The target is a thioredoxin family protein from Mycoplasma.

Target sequence: MLKVVKKDDKLDLSGPKNMVLFTATWCGMCSMFKPVVEEFVSKHDEVVVYSVDVDENRELAREYGVTSIPSYYIIENDKMVDSKVGFIPLPQLEKLVLG

Starting binder sequence: SEVRRFERILERMIQELKRAPDSEKSRIARRYANLLRREFPRYRGIRVRIDFDDDGDADAKFQYIDPEDGTPVSLLIDLDERRRRRNNQ

Predicted starting complex, target first:
């Protein structure tokens, strides 16, 4: 499930598989990564992906310490278990998130 | 190494931008972008832009293409750390 995070939204990260993805409209690599993420969520509906535009949610990006985009954080039951920066193809994203 | 020299100049730009008046930040950023283009011809696509958010806080958006693998890099740099008490300490 892909959820676009709006200003002042609270993230529910208590579920078993979550990914927080930081992007921006000015980021070319983010545009390349978007179809990979869309295919991923279509195949793995047990995973909740929160899409955060850094220009609309700068405070959240600062809280996570985001400096390079795209960046994404894997969170299971409110606990960060991994993170990555940059483009990866679908099989690598599946391995990162699902193990 | 070339990567370390590039990173040091980027760090110098960031520190100068943080201490500069908001009215000067774009000029400074442009000066550093020109320096980096001249000194690092292998680093293509160097661009920097200064933006201000709704609260007036500045950030720098810095982009280039990694010369080793052709990967586009997009950096978001917080220039107004004074309001955030960076450490919560």
């Amino acid at each position: 499930m892909l959820k676009v995070v709006k200003k002042d939204d609270k993230l529910d990260l208590s579920g078993p598989k979550n990914m927080v993805l930081f992007t921006a409209t000015w980021c070319g690599m983010c545009s390349m990564f978007k179809p990979v993420v869309e295919e991923f969520v279509s195949k793995h509906d047990e995973v909740v992906v929160y899409s955060v535009d850094v220009d609309e949610n700068r405070e959240l990006a600062r809280e996570y310490g985001v400096t390079s985009i795209p960046s994404y954080y894997i969170i299971e039951n409110d606990k960060m278990v991994d993170s990555k920066v940059g483009f990866i193809p679908l099989p690598q994203l599946e391995k990162l998130v699902l193990g | 190494s070339e990567v370390r020299r590039f990173e040091r100049i980027l760090e110098r730009m960031i520190q100068e931008l943080k201490r500069a008046p908001d009215s000067e930040k774009s000029r400074i950023a442009r000066r550093y972008a020109n320096l980096l283009r001249r000194e690092f011809p292998r680093y293509r696509g160097i661009r920097v832009r200064i933006d201000f958010d709704d609260d007036g806080d500045a950030d720098a958006k810095f982009q280039y293409i990694d010369p080793e693998d052709g990967t586009p890099v997009s950096l978001l740099i917080d220039l107004d750390e004074r309001r955030r008490r960076r450490n919560n300490q």

Every structure and every effect on binding described here comes from computation, not from experiment.

The first variant changes the binder's glutamine 63 to asparagine, and it is predicted to bind tighter than the starting design. Gln63, on strand 2, lies against target Trp26 and hydrogen bonds to its backbone. The shorter Asn63 keeps the packing but loses the hydrogen bond, while binder Leu76 gains contact with Trp26. A smaller side chain may let its neighbours settle around that ring. This variant becomes the current lead.

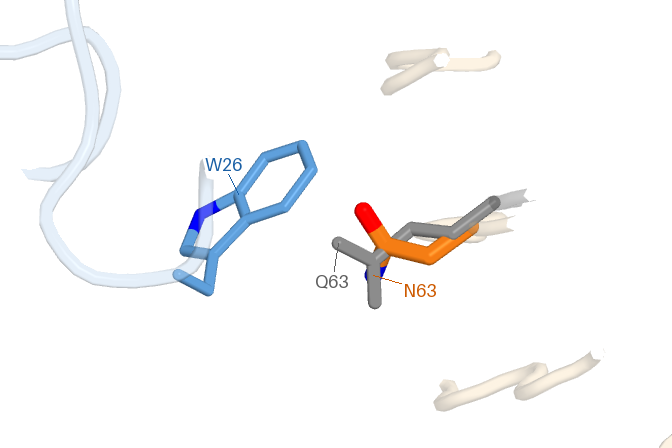
Glutamine 63 to asparagine beside target Trp26, with the old side chain in gray, the new one in orange and the target in blue. Only one of the repeated predictions is pictured each time, with dashes for its possible hydrogen bonds; only those that persist from model to model count as bonds in the text.

Mutating arginine 84 to aspartate, in the binder's third helix, is expected to give weaker binding than the current lead. Arg84 rests against target Arg62 despite their shared positive charge. Aspartate might seem a better partner, but it finds no lasting contact, and binder Asn63 also loses its packing against target Trp26. An opposite charge probably offers little unless it reaches its partner. Arg84 stays.

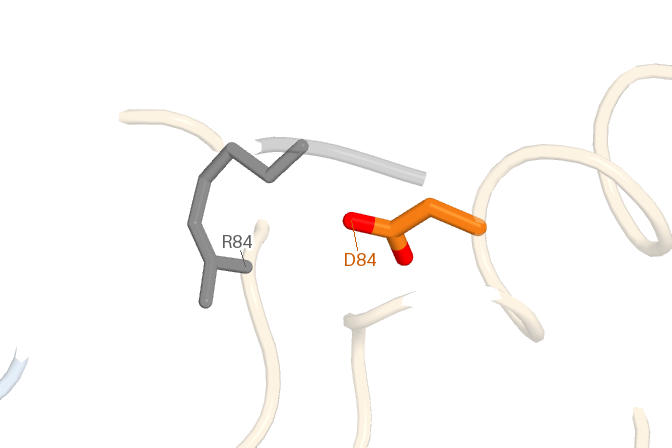
Arginine 84 to aspartate, with the old binder laid onto the new pose and no target residue near enough to draw.

Judged against the current lead, arginine 49 to tryptophan confers greatly improved predicted binding. Arg49, on strand 1, only grazes target Trp26, whereas Trp49 packs against it. Binder Asn63 meanwhile trades its own packing on Trp26 for a hydrogen bond to that residue's backbone. The likely gain is the nonpolar surface buried between two large aromatic side chains. Trp49 is carried forward with Asn63.

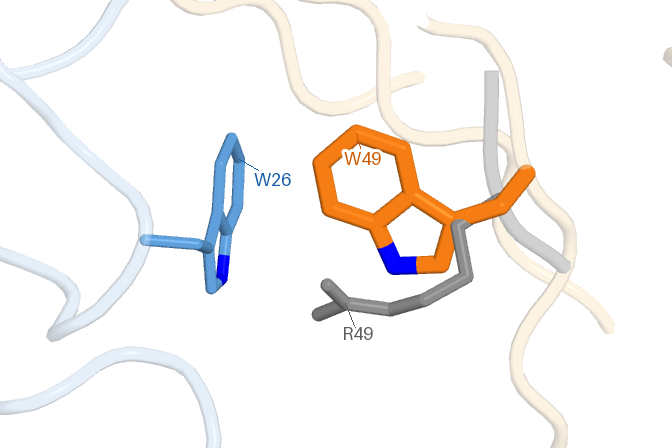
Arginine 49 to tryptophan, shown with target Trp26.

Carrying tryptophan 49 to phenylalanine, the binder is predicted to bind far worse than the current lead. The variant cannot be placed reliably on the target, so there are no new contacts to compare with the packing of Trp49 on target Trp26. Being aromatic is apparently not enough, and the reach of the larger ring system may matter. Trp49 is retained.

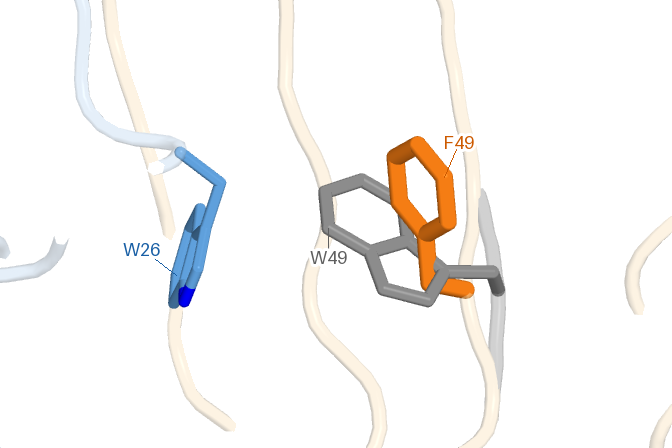
Tryptophan 49 to phenylalanine near target Trp26, with the variant laid onto the earlier design's pose.

The next variant combines leucine 76 to phenylalanine with arginine 84 to methionine, and its computed binding is much weaker than the current lead's. On strand 3, Phe76 keeps leucine's packing against target Trp26, Val54 and Arg58, along with the backbone hydrogen bond to Thr67. Met84 loses touch with target Arg62, and binder Asp53, Asp57 and Asp59 all lose salt bridges to that residue. Asp53 pairs with target Arg58 instead, and Asp59 comes near the like charge of target Asp55. This variant alone cannot divide the blame, and both mutations are dropped.

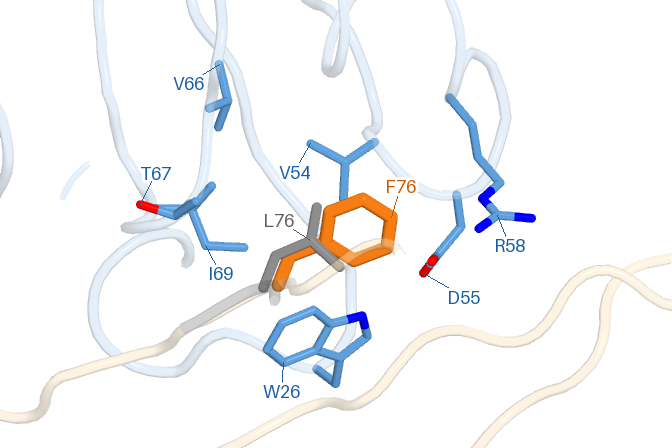
Leucine 76 to phenylalanine among target residues including Trp26, Val54, Arg58 and Thr67.

The tryptophan 49 to glutamate variant is expected to show far weaker binding than the current lead. Glu49 makes no stable contact where tryptophan lay against target Trp26, and binder Asn63 returns from hydrogen bonding with Trp26 to packing on it. A short, charged side chain is presumably a poor cover for an aromatic surface. The lead is unchanged.

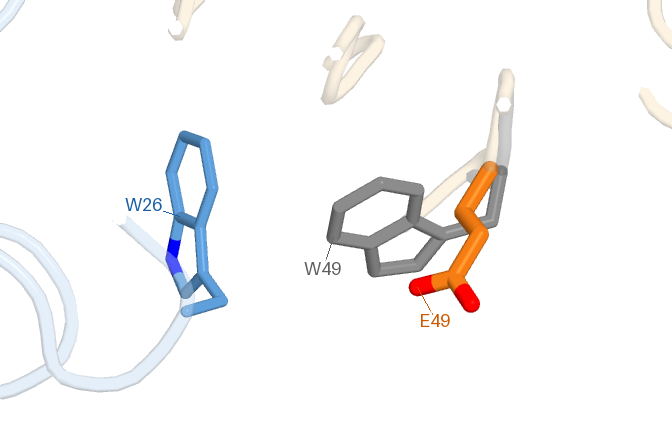
Tryptophan 49 to glutamate, shown with target Trp26.

Set against the current lead, aspartate 78 to leucine together with arginine 84 to lysine confers essentially no change in predicted binding. Asp78, on strand 3, only brushes target Arg58 and Arg62 in the lead. Leu78 packs against both, while Lys84 gives up the contact with Arg62. The binder's salt bridges also shift: Asp53, Asp57 and Asp59 release Arg62, and the first two pair with Arg58. Gains and losses may cancel, and neither mutation is kept.

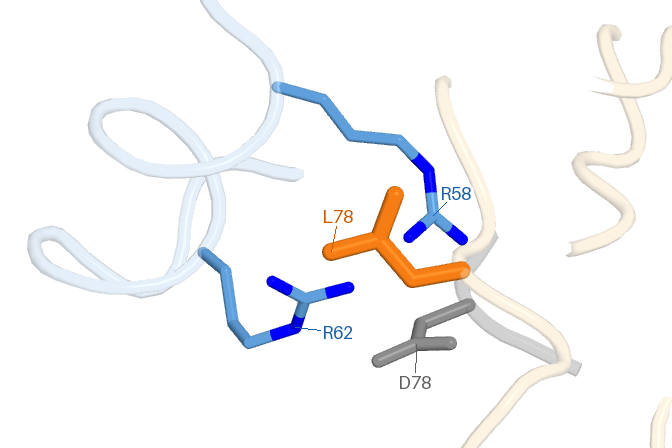
Aspartate 78 to leucine beside target Arg58 and Arg62.

With tryptophan 49 to arginine and proline 72 to aspartate, the binder is modelled as binding far worse than the current lead. Arg49 fails to hold target Trp26. On strand 3, Pro72 sits against target Met29 and Met32, whereas Asp72 only skims Gly28 and Met29. Binder Asp57 also loses its salt bridge to target Arg62. The earlier comparison at position 49 suggests that losing tryptophan could explain much of the drop, so the cost of Asp72 is unknown. Both mutations are discarded.

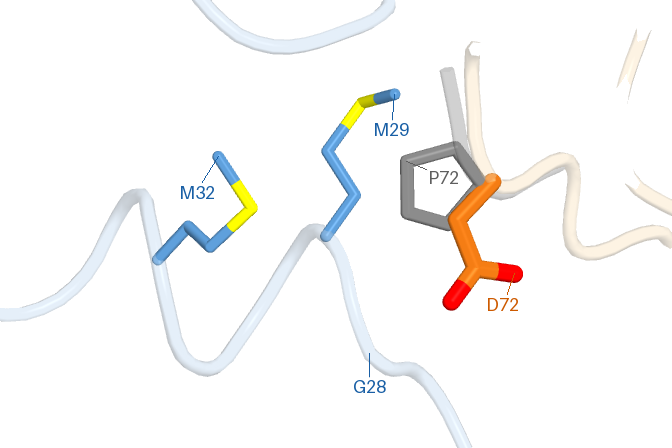
Proline 72 to aspartate near target Gly28, Met29 and Met32.

Now leucine 76 to phenylalanine is compared on its own with the current lead, and the variant is predicted to bind much more weakly. Phe76 keeps the backbone hydrogen bond to target Thr67 and the packing on Trp26 and Val54, but no longer lies against Arg58, which binder Asp53 now touches. The mutation is therefore damaging without any change at position 84. Since both Phe76 variants fare badly, with or without the Arg58 contact, the rigid ring may simply fit this site less well. Leu76 stays.

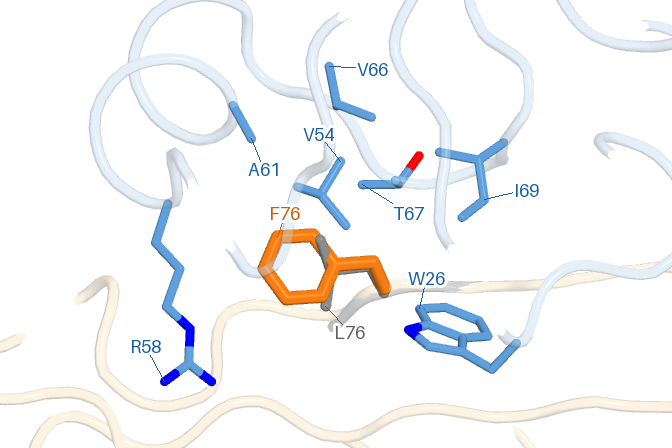
Leucine 76 to phenylalanine, with target residues including Trp26, Val54, Arg58, Ala61 and Thr67.

A variant with the binder's aspartate 55 to asparagine and threonine 71 to glutamate is expected to show stronger binding than the current lead. Binder Asp55, in a loop, sits near the like charge of target Glu59, while neutral Asn55 has no persistent target contact. On strand 3, Glu71 packs against target Met29 as threonine did. Relief of repulsion is a plausible reason for the gain, which comes even though binder Asp57 loses its salt bridge to target Arg62, but neither mutation is isolated. Both join the current lead.

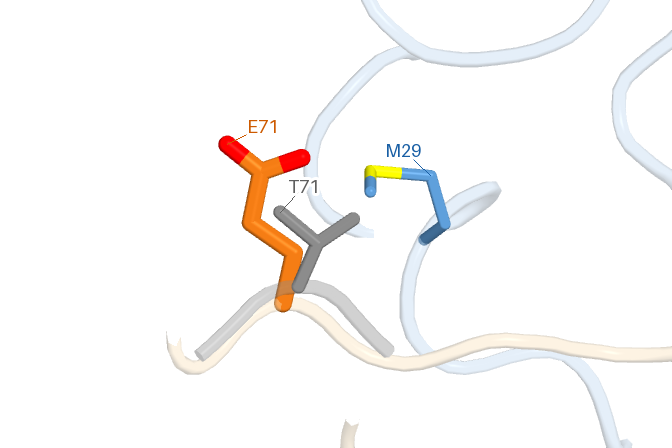
Threonine 71 to glutamate beside target Met29.

Relative to the current lead, lysine 61 to glutamine confers sharply diminished predicted binding. Lys61, on strand 2, does two jobs, lying against target Trp26 and forming a salt bridge with target Asp55. No dependable bound structure emerges for the variant, so its contacts are unknown. Neutral glutamine cannot make that salt bridge, which may be part of the loss. Lys61 is kept.

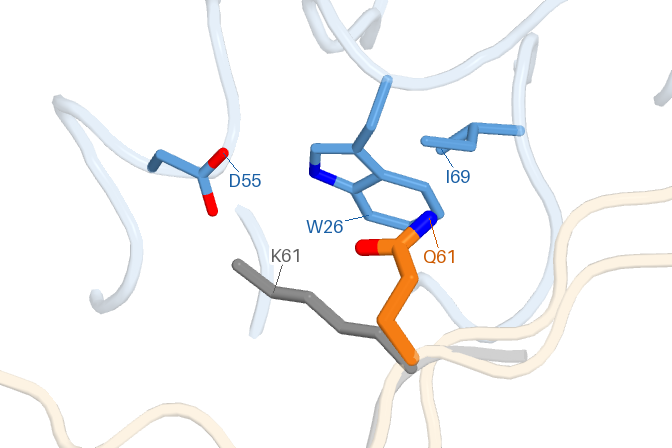
Lysine 61 to glutamine near target Trp26, Asp55 and Ile69, with the variant laid onto the earlier design's pose.

Carrying aspartate 54 to glutamine, the binder is predicted to bind much like the current lead. This loop residue exchanges a salt bridge with target Lys7 for a hydrogen bond to it. Elsewhere, binder Asp51 is no longer near the like charge of target Asp55, and binder Asp59 loses its salt bridge to target Arg62. A neutral polar partner seems adequate for Lys7, but the mutation is not adopted.

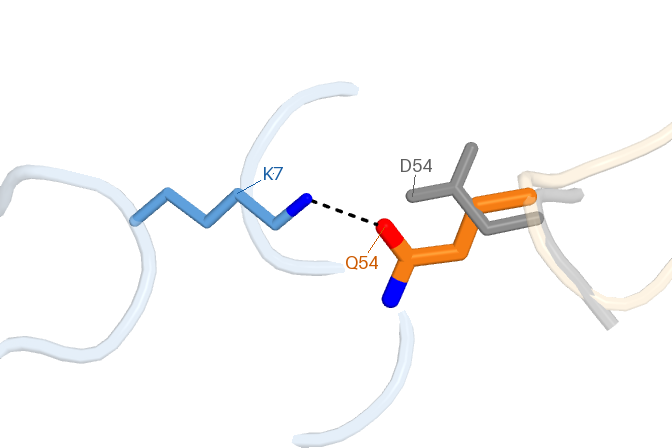
Aspartate 54 to glutamine, shown with target Lys7.

Next comes lysine 61 to arginine, and this variant is computed to bind far more weakly than the current lead. Arg61 keeps both the packing on target Trp26 and the salt bridge with target Asp55, so the contacts do not explain the result. Taken with the glutamine variant, it hints that this position needs lysine's slim shape as well as its charge. The lead keeps Lys61.

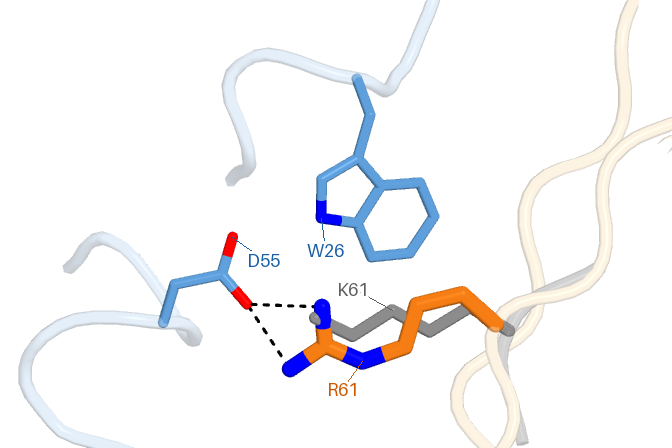
Lysine 61 to arginine beside target Trp26 and Asp55.

The aspartate 59 to tryptophan variant is expected to bind on par with the current lead. Asp59, on strand 2, packs against target Arg58 and forms salt bridges with Arg58 and Arg62. Trp59 lies against both arginines, as aromatic rings often do. Binder Asp51 and Asp57 pick up salt bridges to Arg58 and Arg62 respectively, while binder Lys61 comes near the like charge of Arg58. The new contacts appear to compensate for the old without surpassing them, and Asp59 stays.

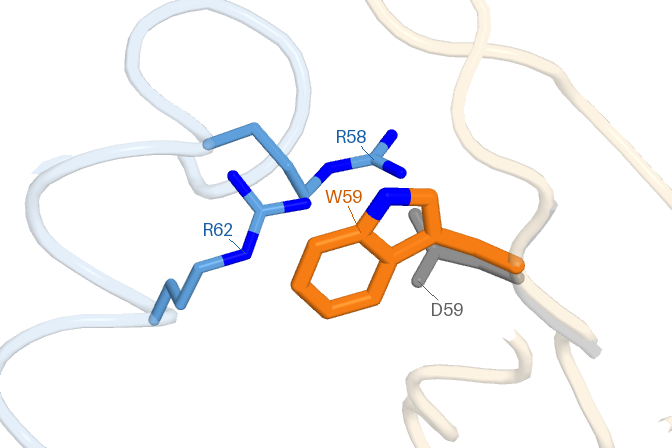
Aspartate 59 to tryptophan, shown with target Arg58 and Arg62.

Judged against the current lead, aspartate 54 to glutamate makes no real difference to predicted binding. The longer acid keeps the salt bridge with target Lys7, and binder Asp51 is no longer close to target Asp55. A loop facing a flexible lysine can probably absorb the extra length. The lead remains as it is.

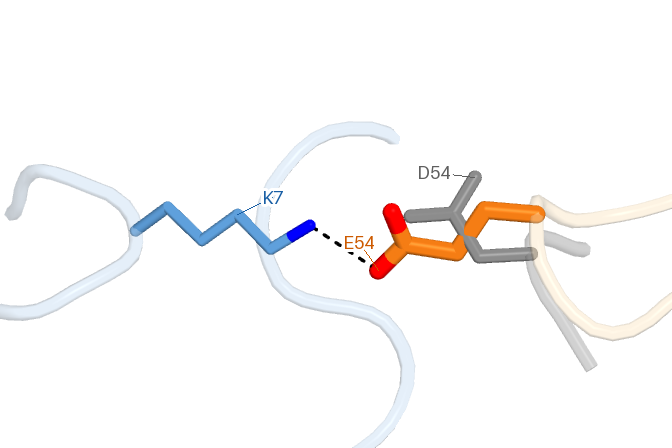
Aspartate 54 to glutamate beside target Lys7.

With leucine 75 to glutamine, the binder is modelled as binding about as well as the current lead. Leu75, on strand 3, rests on target Ser68, whereas Gln75 makes only glancing contact with Trp26, Thr67 and Ser68. Binder Asp59 also loses its salt bridge to target Arg62. Leucine against a small polar residue probably contributes little to begin with. The mutation is not carried forward.

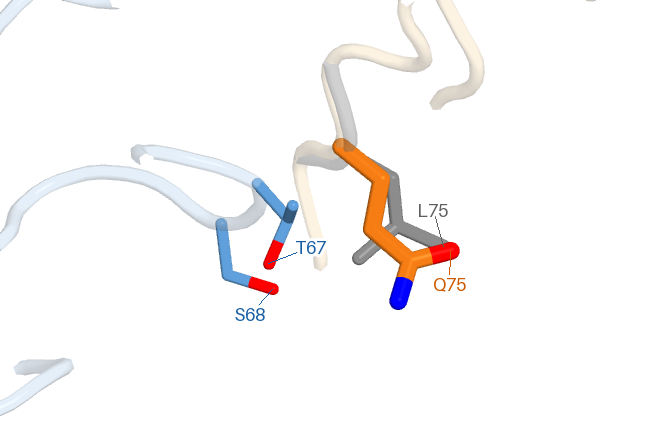
Leucine 75 to glutamine near target Thr67 and Ser68.

The proline 72 to glutamine variant and the current lead are predicted to bind about equally. Pro72 packs against target Gly28, Met29 and Met32. Gln72 keeps the Gly28 contact and hydrogen bonds to the backbone of Gly28 and Met29, so polar contacts may make up for the lost methionine packing. Binder Asp51 is again clear of target Asp55, and binder Asp59 releases target Arg62. Pro72 stays.

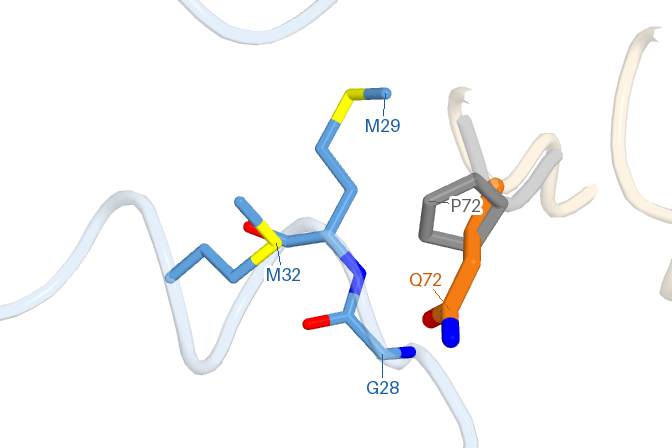
Proline 72 to glutamine, shown with target Gly28, Met29 and Met32.

Mutating serine 74 to tryptophan is expected to give far weaker binding than the current lead. Ser74, on strand 3, nestles against target Trp26, Cys27 and Ile69, and its backbone hydrogen bonds to that of Ile69. The variant yields no trustworthy placement on the target. Most likely there is no room for so large a side chain where the two backbones meet, and the mutation is set aside.

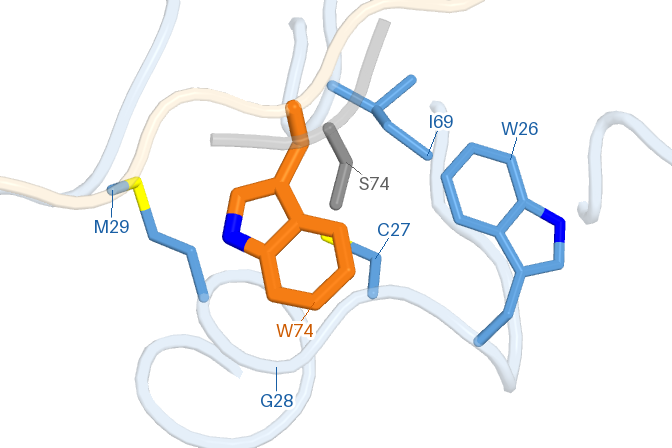
Serine 74 to tryptophan among target Trp26, Cys27, Gly28, Met29 and Ile69.

The best design overall carries arginine 49 to tryptophan, aspartate 55 to asparagine, glutamine 63 to asparagine and threonine 71 to glutamate. It is predicted to bind far better than the starting design.

Final binder sequence: SEVRRFERILERMIQELKRAPDSEKSRIARRYANLLRREFPRYRGIRVWIDFDDNGDADAKFNYIDPEDGEPVSLLIDLDERRRRRNNQ

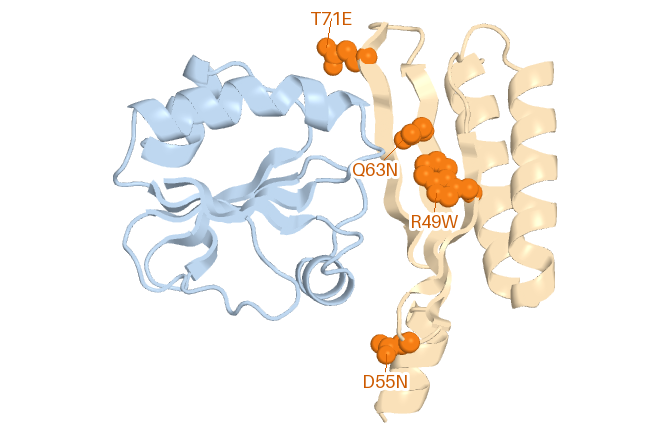
The whole final complex, with the target in pale blue, the binder in pale orange and the side chains that differ from the start as orange spheres.

Above all, the predictions favor a binder that surrounds target Trp26 with side chains of closely matched shape. That means tryptophan at binder position 49, asparagine over glutamine at 63, and lysine at 61, where it also pairs with target Asp55. On strand 3, they favor a small serine at 74 and leucine at 76, whose backbones hydrogen bond to target Ile69 and Thr67.

Around this core the predictions are more forgiving. Binder acids generally face target Lys7, Arg58 and Arg62, yet position 54 accepts glutamine or glutamate, 59 accepts tryptophan, and 72 and 75 each accept glutamine. Asn55 and Glu71 are favored as a pair, possibly because one negative charge is removed from beside target Glu59.

The changes to avoid, by these predictions, are tryptophan at 74, aspartate at 84, charged residues at 49 and glutamine at 61. Seemingly conservative swaps in the core deserve equal caution, since phenylalanine at 49 or 76 and arginine at 61 each bring a large predicted loss of binding.